# Fitting an antibody to the carbon storage regulator

A phenylalanine near the N terminus of the bacterial carbon storage regulator, an RNA-binding protein, sits at the center of this site. Loops from both chains of an antibody Fv gather around its ring. All structures and binding effects described here are computed predictions, not measurements.

Target sequence: MGFLTVTRREGETIRLTIDPGVDTEKLLALLLRDGITIHMHRGQRDGHIRVGIEAPKQIQISRAELVED

Starting antibody: VH: EVQLVQSGAEVKKPGSSVKVSCKASGGTLSGSIISWVRQAPGQGLEWMGGILVHFGVTNYAQKFQGRVTITADESTSTAYMELSSLRSEDTAVYYCARQNNKIDEPDTISWGQGTLVTVSS VL: NFMLTQPHSVSESPGKTVTISCTRSSGSIDKNHVYWYQQRPGSAPTTVIYRDTNRQSGVPDRFSGSIDSSSNSASLTISGLKTEDEADYYCQSHEGTVLNVVFGGGTKLTVL

The two are predicted to dock like this:
Amino acid sequence: MGFLTVTRREGETIRLTIDPGVDTEKLLALLLRDGITIHMHRGQRDGHIRVGIEAPKQIQISRAELVED
Amino acid sequence: EVQLVQSGAEVKKPGSSVKVSCKASGGTLSGSIISWVRQAPGQGLEWMGGILVHFGVTNYAQKFQGRVTITADESTSTAYMELSSLRSEDTAVYYCARQNNKIDEPDTISWGQGTLVTVSS
Amino acid sequence: NFMLTQPHSVSESPGKTVTISCTRSSGSIDKNHVYWYQQRPGSAPTTVIYRDTNRQSGVPDRFSGSIDSSSNSASLTISGLKTEDEADYYCQSHEGTVLNVVFGGGTKLTVL
Repeated sequence: MGFLTVTRREGETIRLTIDPGVDTEKLLALLLRDGITIHMHRGQRDGHIRVGIEAPKQIQISRAELVED
Repeated sequence: EVQLVQSGAEVKKPGSSVKVSCKASGGTLSGSIISWVRQAPGQGLEWMGGILVHFGVTNYAQKFQGRVTITADESTSTAYMELSSLRSEDTAVYYCARQNNKIDEPDTISWGQGTLVTVSS
Repeated sequence: NFMLTQPHSVSESPGKTVTISCTRSSGSIDKNHVYWYQQRPGSAPTTVIYRDTNRQSGVPDRFSGSIDSSSNSASLTISGLKTEDEADYYCQSHEGTVLNVVFGGGTKLTVL
């Protein structure tokens, strides 16, 4: 399990992706047992939300606006 | 670089409580996991519990459940660990450790200098 | 919960290479990140490796971390051993949540 935090505003997106070449059986077993947990809390500034994501280490977490093809 | 500075050594009697502080300097506790880890004389590292800062989510090792309370005050960049009903077996050096979990930042881990707590009659 | 098993002690001569193992007793080593800490006598721990293989800033490149899925273990490898590397080394991982931490028992490295 990994843990990452990010701050978002209403309407902004967080993207979760899986790297090519991961062992899909192992990843599925991790997801079936532990899932993905998303924590949310009001940010310090108005209109901001703090998001904490617990996920298997094989899942990449990014801000959608920074993801390039 | 974030440095963690802990409160000073304490001598306590059995049955009392201790509260150890861990202050971040050169940064904040924002986006962090704070863990409390102790080490009895001549022994290894033993995890006591931790907190997801800002989310208020805590978890404690079963051994300490009911005796340990971990809190954080983001406005002062300080985490606390309180251990109650002290016994002689609780004599140890108590460490805080901070893991940075902010996206787009290095996942670095810093340790406090340690706080010796001695429990004696 | 699971255990992380490390050898109690290892020793090797300066300039040589040593590997310290960390074997997970149940569940897959691949599930959670593995961390490695160095503790010199009388000092607080410092972080050597985070997230399986990454060196923390300031750690010499002669330190490396690896994962072996087939033996369900992690390893810390130290090449070009120096007398300053003499310390206790701990591995650490998680179970279920990042707020459920388990340390290995520690390994005393002696540089002869």

Heavy and light chain residues carry the prefixes H: and L:, and target residues carry none. Numbering runs sequentially along each chain.

In the starting model, H:Ile33, H:Leu52, H:Phe55, H:Asn101 and L:Val98 surround that phenylalanine, Phe3. Each mutant is built on the best design so far and compared with it.

## CDR-H3 along the N-terminal strand

With H:Ile103 changed to Leu, predicted binding appears unaffected. Both residues form a backbone hydrogen bond with Thr5 and rest against Val6 and Ser62, so the branching of the side chain seems to matter little. Ile stays.

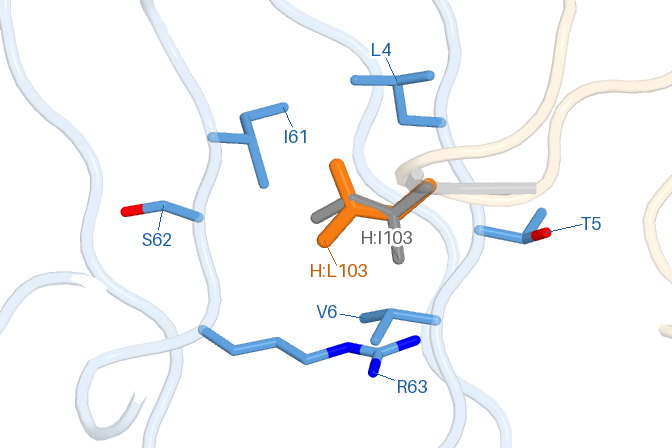
H:Ile103 to Leu near Thr5, Val6 and Ser62, with the old side chain gray, the new one orange and target residues blue. Each close-up shows one of several predicted models, with close polar atoms joined by dashes; some don't hold up in repeat predictions, and the text doesn't count them.

Predicted affinity is maintained after the swap of H:Asn101 to Ile. Asn hydrogen bonds to the backbone of Phe3. Ile gives up that bond but still touches Phe3, keeps the backbone pairing with Thr5 and adds packing there. These changes, with shifts in neighboring contacts, may cancel out. Asn stays.

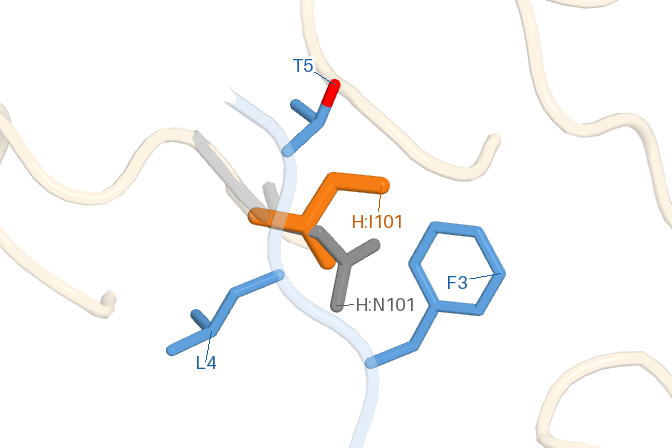
H:Asn101 to Ile, beside Phe3, Leu4 and Thr5.

## CDR-H2 and the light chain around Phe3

Changing H:Phe55 to Leu is predicted to cost affinity. The CDR-H2 ring lies across Phe3 and the strand segments His39 to His41 and Arg50 to Gly52. The mutant cannot be placed reliably, but a smaller, branched side chain probably covers this broad surface less well.

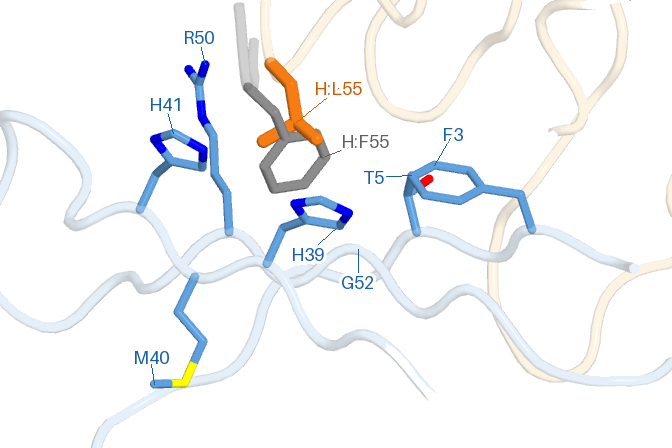
H:Phe55 to Leu, among Phe3, His39, His41 and Arg50.

When H:Phe55 goes to His, modelled binding appears diminished, and the pose is again uncertain. His offers a flat ring, but a smaller and more polar one. Together with Leu, it suggests that this patch favors a side chain both large and nonpolar. Phe is kept.

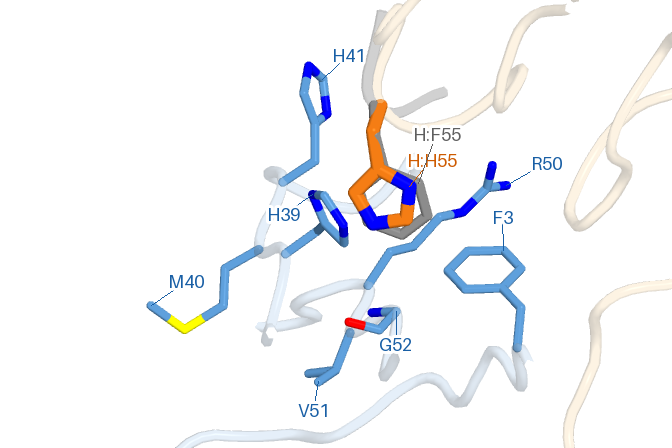
H:Phe55 to His, laid onto the earlier design's pose, with Phe3, His39, His41 and Arg50.

Computed affinity decreases following L:Val98 to His. This CDR-L3 valine nestles against Met1, Gly2, Phe3 and Glu54, while its backbone hydrogen bonds to Glu54. The mutant has no dependable placement; a polar ring may be too bulky for the space.

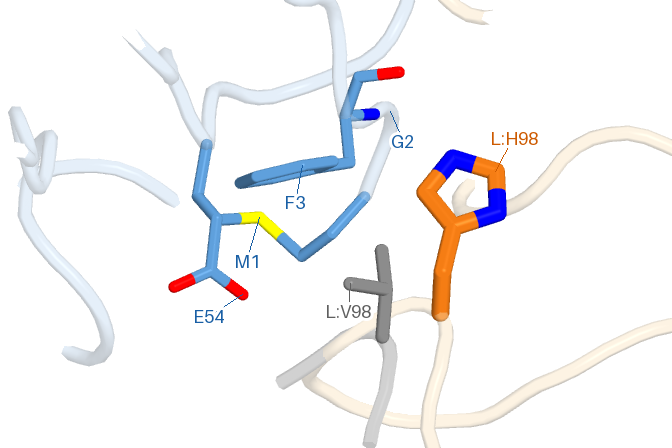
L:Val98 to His, with Met1, Gly2, Phe3 and Glu54.

As a result of H:Val57 to Leu, predicted affinity is lost. This CDR-H2 valine only grazes His39, and the mutant's pose is unresolved, so the contacts do not explain the drop. Even a conservative swap at the rim can matter.

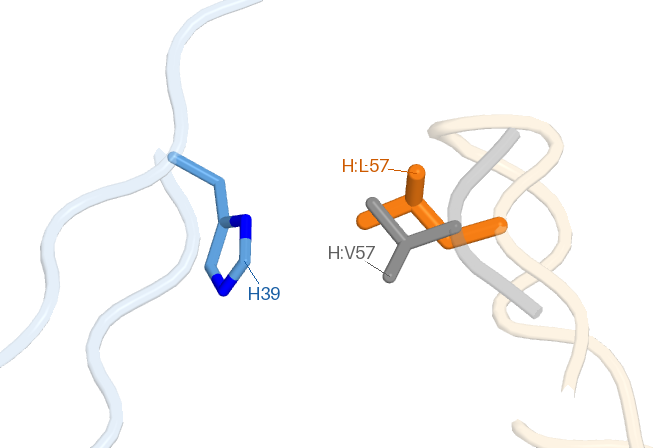
H:Val57 to Leu, beside His39.

## Polar contacts at Lys57, Glu54 and Arg50

With L:Asp52 changed to Ser, binding appears weaker in the model. The CDR-L2 aspartate forms a salt bridge with Lys57, which a short, neutral serine cannot reproduce. That is the likely cause, although the mutant's geometry is uncertain.

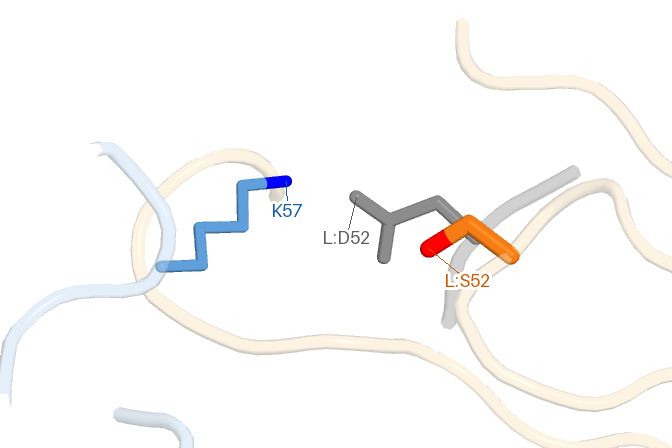
L:Asp52 to Ser, beside Lys57.

Predicted affinity falls after the swap of L:Thr97 to Val in CDR-L3. Thr hydrogen bonds to Glu54, and Val has nearly the same shape with a methyl in place of the hydroxyl. No trustworthy pose emerges, but so close a comparison points to the hydroxyl as the useful part.

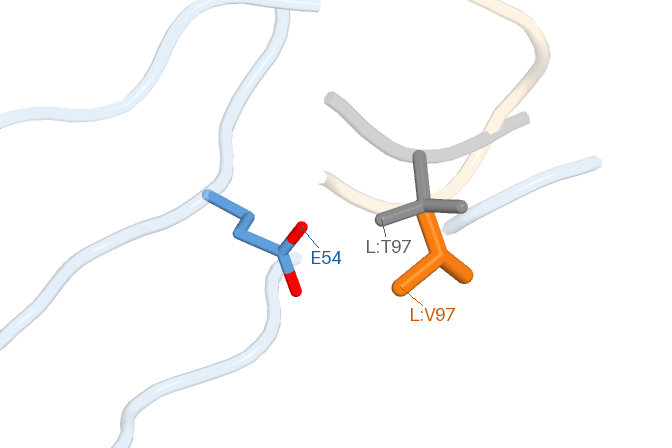
L:Thr97 to Val, beside Glu54.

Changing L:Thr97 to Tyr also costs computed affinity and leaves the placement in doubt. Tyr has a hydroxyl, but carries it much farther from the backbone, probably out of position for Glu54. The starting antibody remains the best design so far.

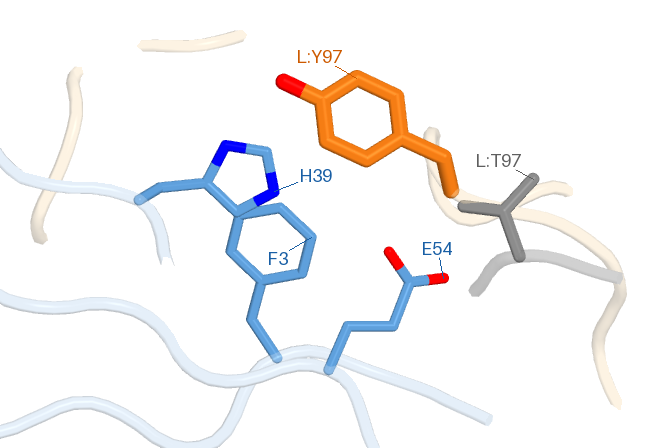
L:Thr97 to Tyr, with Phe3, His39 and Glu54.

With H:His54 changed to Asp, predicted binding appears greatly enhanced. In CDR-H2, His lies against Arg50 and hydrogen bonds to it. Asp keeps the packing, makes a backbone hydrogen bond and adds a salt bridge. Elsewhere, H:Ile103 gains contact with Arg63 and L:Val98 loses contact with Met1.

Charge pairing is the likeliest source of the gain. Arg50 already meets the framework residue H:Glu74, but its broad guanidinium group can engage a second carboxylate. This mutant becomes the best design so far.

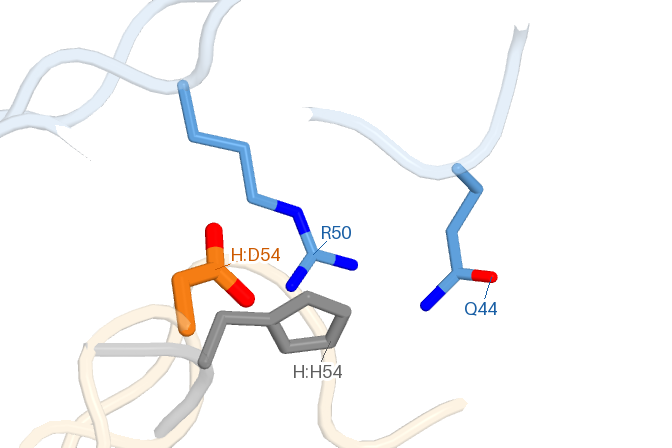
H:His54 to Asp, with Gln44 and Arg50.

## CDR-L1 and CDR-L3 at the N terminus and helix

Computed affinity increases following L:His33 to Tyr. His in this CDR-L1 position leans on Lys57, while Tyr reaches Gly2 as well. The backbone hydrogen bond from H:Asp54 to Arg50 drops out of the model, yet the larger ring may help by filling more of the interface. Tyr is carried forward alongside H:Asp54.

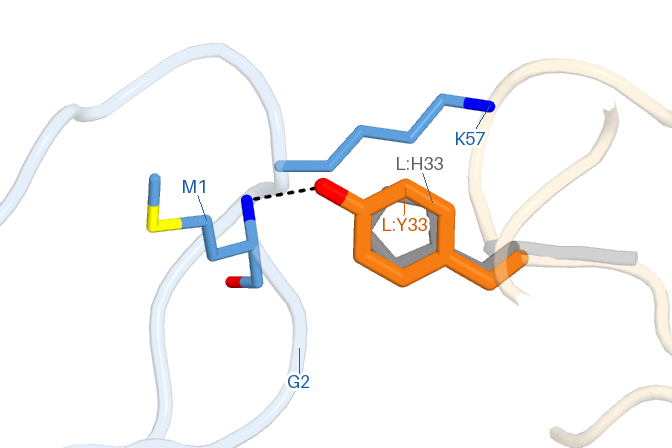
L:His33 to Tyr, with Met1, Gly2 and Lys57.

As a result of L:Tyr33 to Glu, predicted affinity is neither gained nor lost. Glu touches Lys57 but not Gly2, so reaching Gly2 cannot be the only way to suit this position. A negative charge near the lysine may compensate, though no salt bridge is seen. Tyr stays.

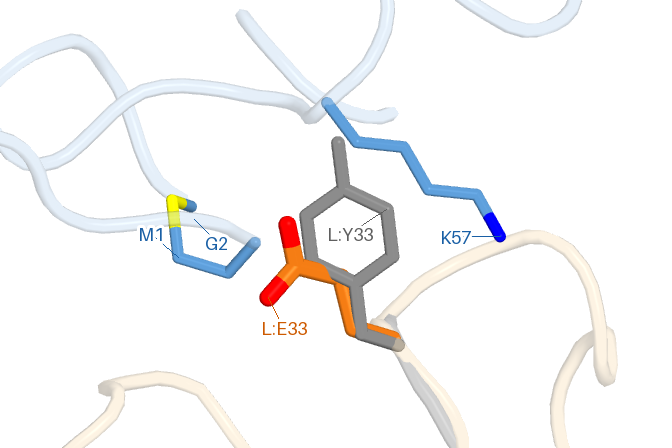
L:Tyr33 to Glu, with Met1, Gly2 and Lys57.

When L:Val98 goes to Arg, modelled binding appears sharply diminished. Val at this stage sits against Gly2 and Phe3 with its backbone bonded to Glu54, whereas the mutant cannot be positioned with confidence. As with His, a large polar side chain probably fits poorly, even with an acidic residue nearby.

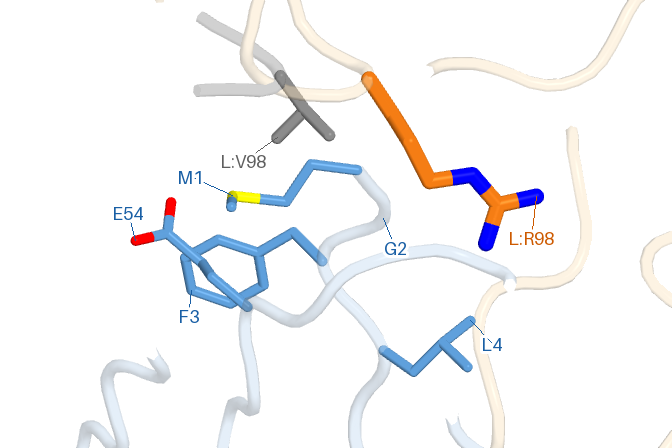
L:Val98 to Arg, with Met1, Gly2, Phe3 and Glu54.

Predicted affinity holds steady after the swap of L:Ser28 to Asn in CDR-L1. Ser merely brushes Lys26, and Asn makes no lasting contact with the target. A distant backbone hydrogen bond appears between H:Asn101 and Thr5, without evident benefit. Ser is kept.

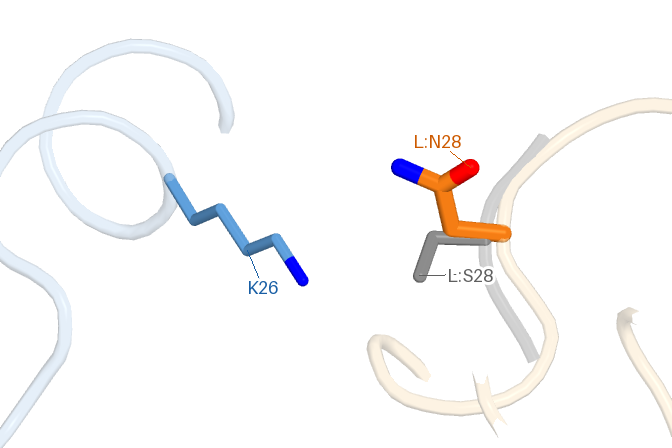
L:Ser28 to Asn, beside Lys26.

Changing L:Lys31 to Ser brings a gain in computed affinity. This CDR-L1 lysine rests on Leu30 of the target helix and forms a salt bridge with Asp34, but also puts a positive charge close to Arg33. Ser keeps the Leu30 contact and recovers a backbone hydrogen bond with Met1 seen in the starting model. Across the site, H:Asp54 regains its backbone bond to Arg50 and H:Val57 settles against His39.

Relief from repulsion, perhaps with an easier backbone fit, seems to outweigh the lost salt bridge. Ser joins the best design so far.

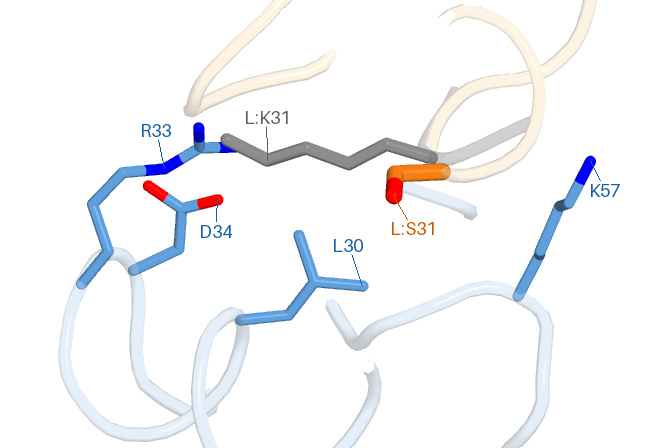
L:Lys31 to Ser, with Leu30, Arg33 and Asp34.

## CDR-H1 beside Phe3

With H:Ile33 changed to Arg, predicted binding appears unchanged. Ile presses against Phe3, which Arg only skims, and the hydrogen bond from H:Asn101 to the Phe3 backbone disappears. New contacts from H:Ile103 to Ile61 and Arg63 may offset these losses. Ile stays.

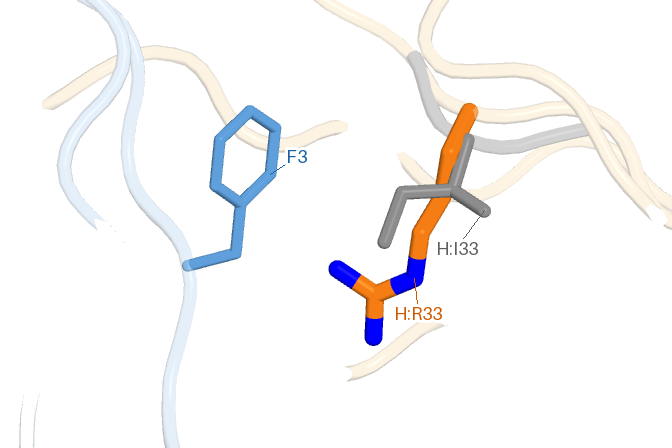
H:Ile33 to Arg, beside Phe3.

Modelled affinity decreases following H:Ile33 to Glu. Glu finds no stable partner on the target, H:Asn101 again loses its bond to Phe3, and H:Leu52 and H:Val57 come away from His39. Added packing between L:Thr97 and Glu54 apparently cannot make up for a wider loosening than Arg causes. The swap is not kept.

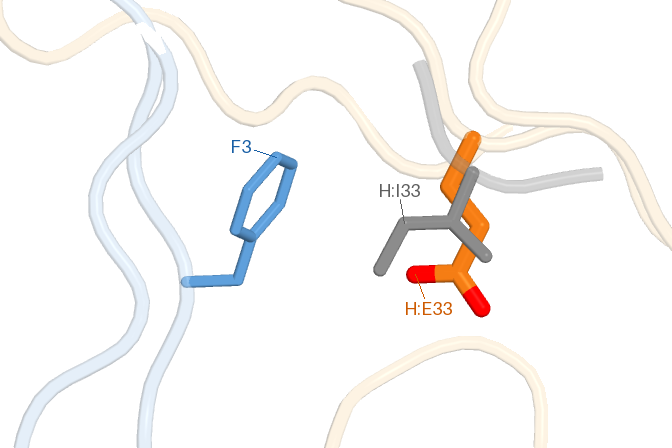
H:Ile33 to Glu, beside Phe3.

## The whole interface

The best design overall combines H:His54 to Asp, L:His33 to Tyr and L:Lys31 to Ser, and is predicted to bind far better than the starting antibody.

Final antibody: VH: EVQLVQSGAEVKKPGSSVKVSCKASGGTLSGSIISWVRQAPGQGLEWMGGILVDFGVTNYAQKFQGRVTITADESTSTAYMELSSLRSEDTAVYYCARQNNKIDEPDTISWGQGTLVTVSS VL: NFMLTQPHSVSESPGKTVTISCTRSSGSIDSNYVYWYQQRPGSAPTTVIYRDTNRQSGVPDRFSGSIDSSSNSASLTISGLKTEDEADYYCQSHEGTVLNVVFGGGTKLTVL

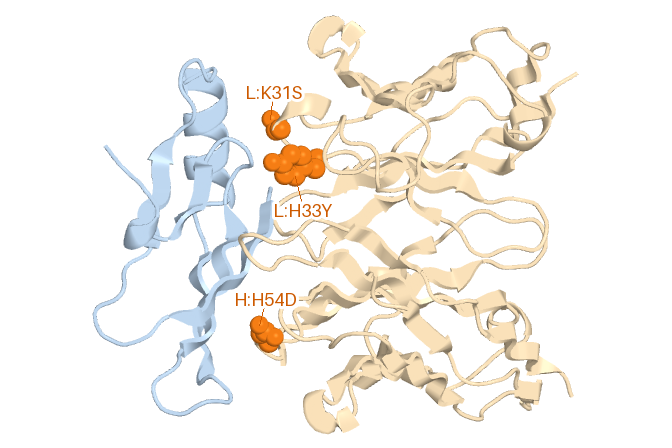
The final complex, with the target pale blue, the antibody pale orange and side chains that differ from the start as orange spheres.

The predictions favor a closely fitted nonpolar center around Phe3, with a large aromatic ring at H:Phe55, a compact side chain at L:Val98, and support from H:Ile33, H:Leu52 and H:Val57. CDR-H3 pairs with Thr5 through its backbone and tolerates the aliphatic swaps tried at H:Asn101 and H:Ile103.

Around that center, they favor matched polar partners: H:Asp54 for Arg50 above all, L:Asp52 for Lys57, and the short hydroxyl-bearing L:Thr97 for Glu54. Beside Lys57, L:Tyr33 or a Glu in its place serves about equally well, while small, neutral L:Ser31 suits the helix with its mixed charges.

For predicted affinity, avoid smaller or more polar replacements for H:Phe55, bulky polar ones for L:Val98, Leu in place of H:Val57 and Glu in place of H:Ile33. Keep the polar partners of Lys57 and Glu54 intact, and avoid returning a lysine to the position facing Arg33.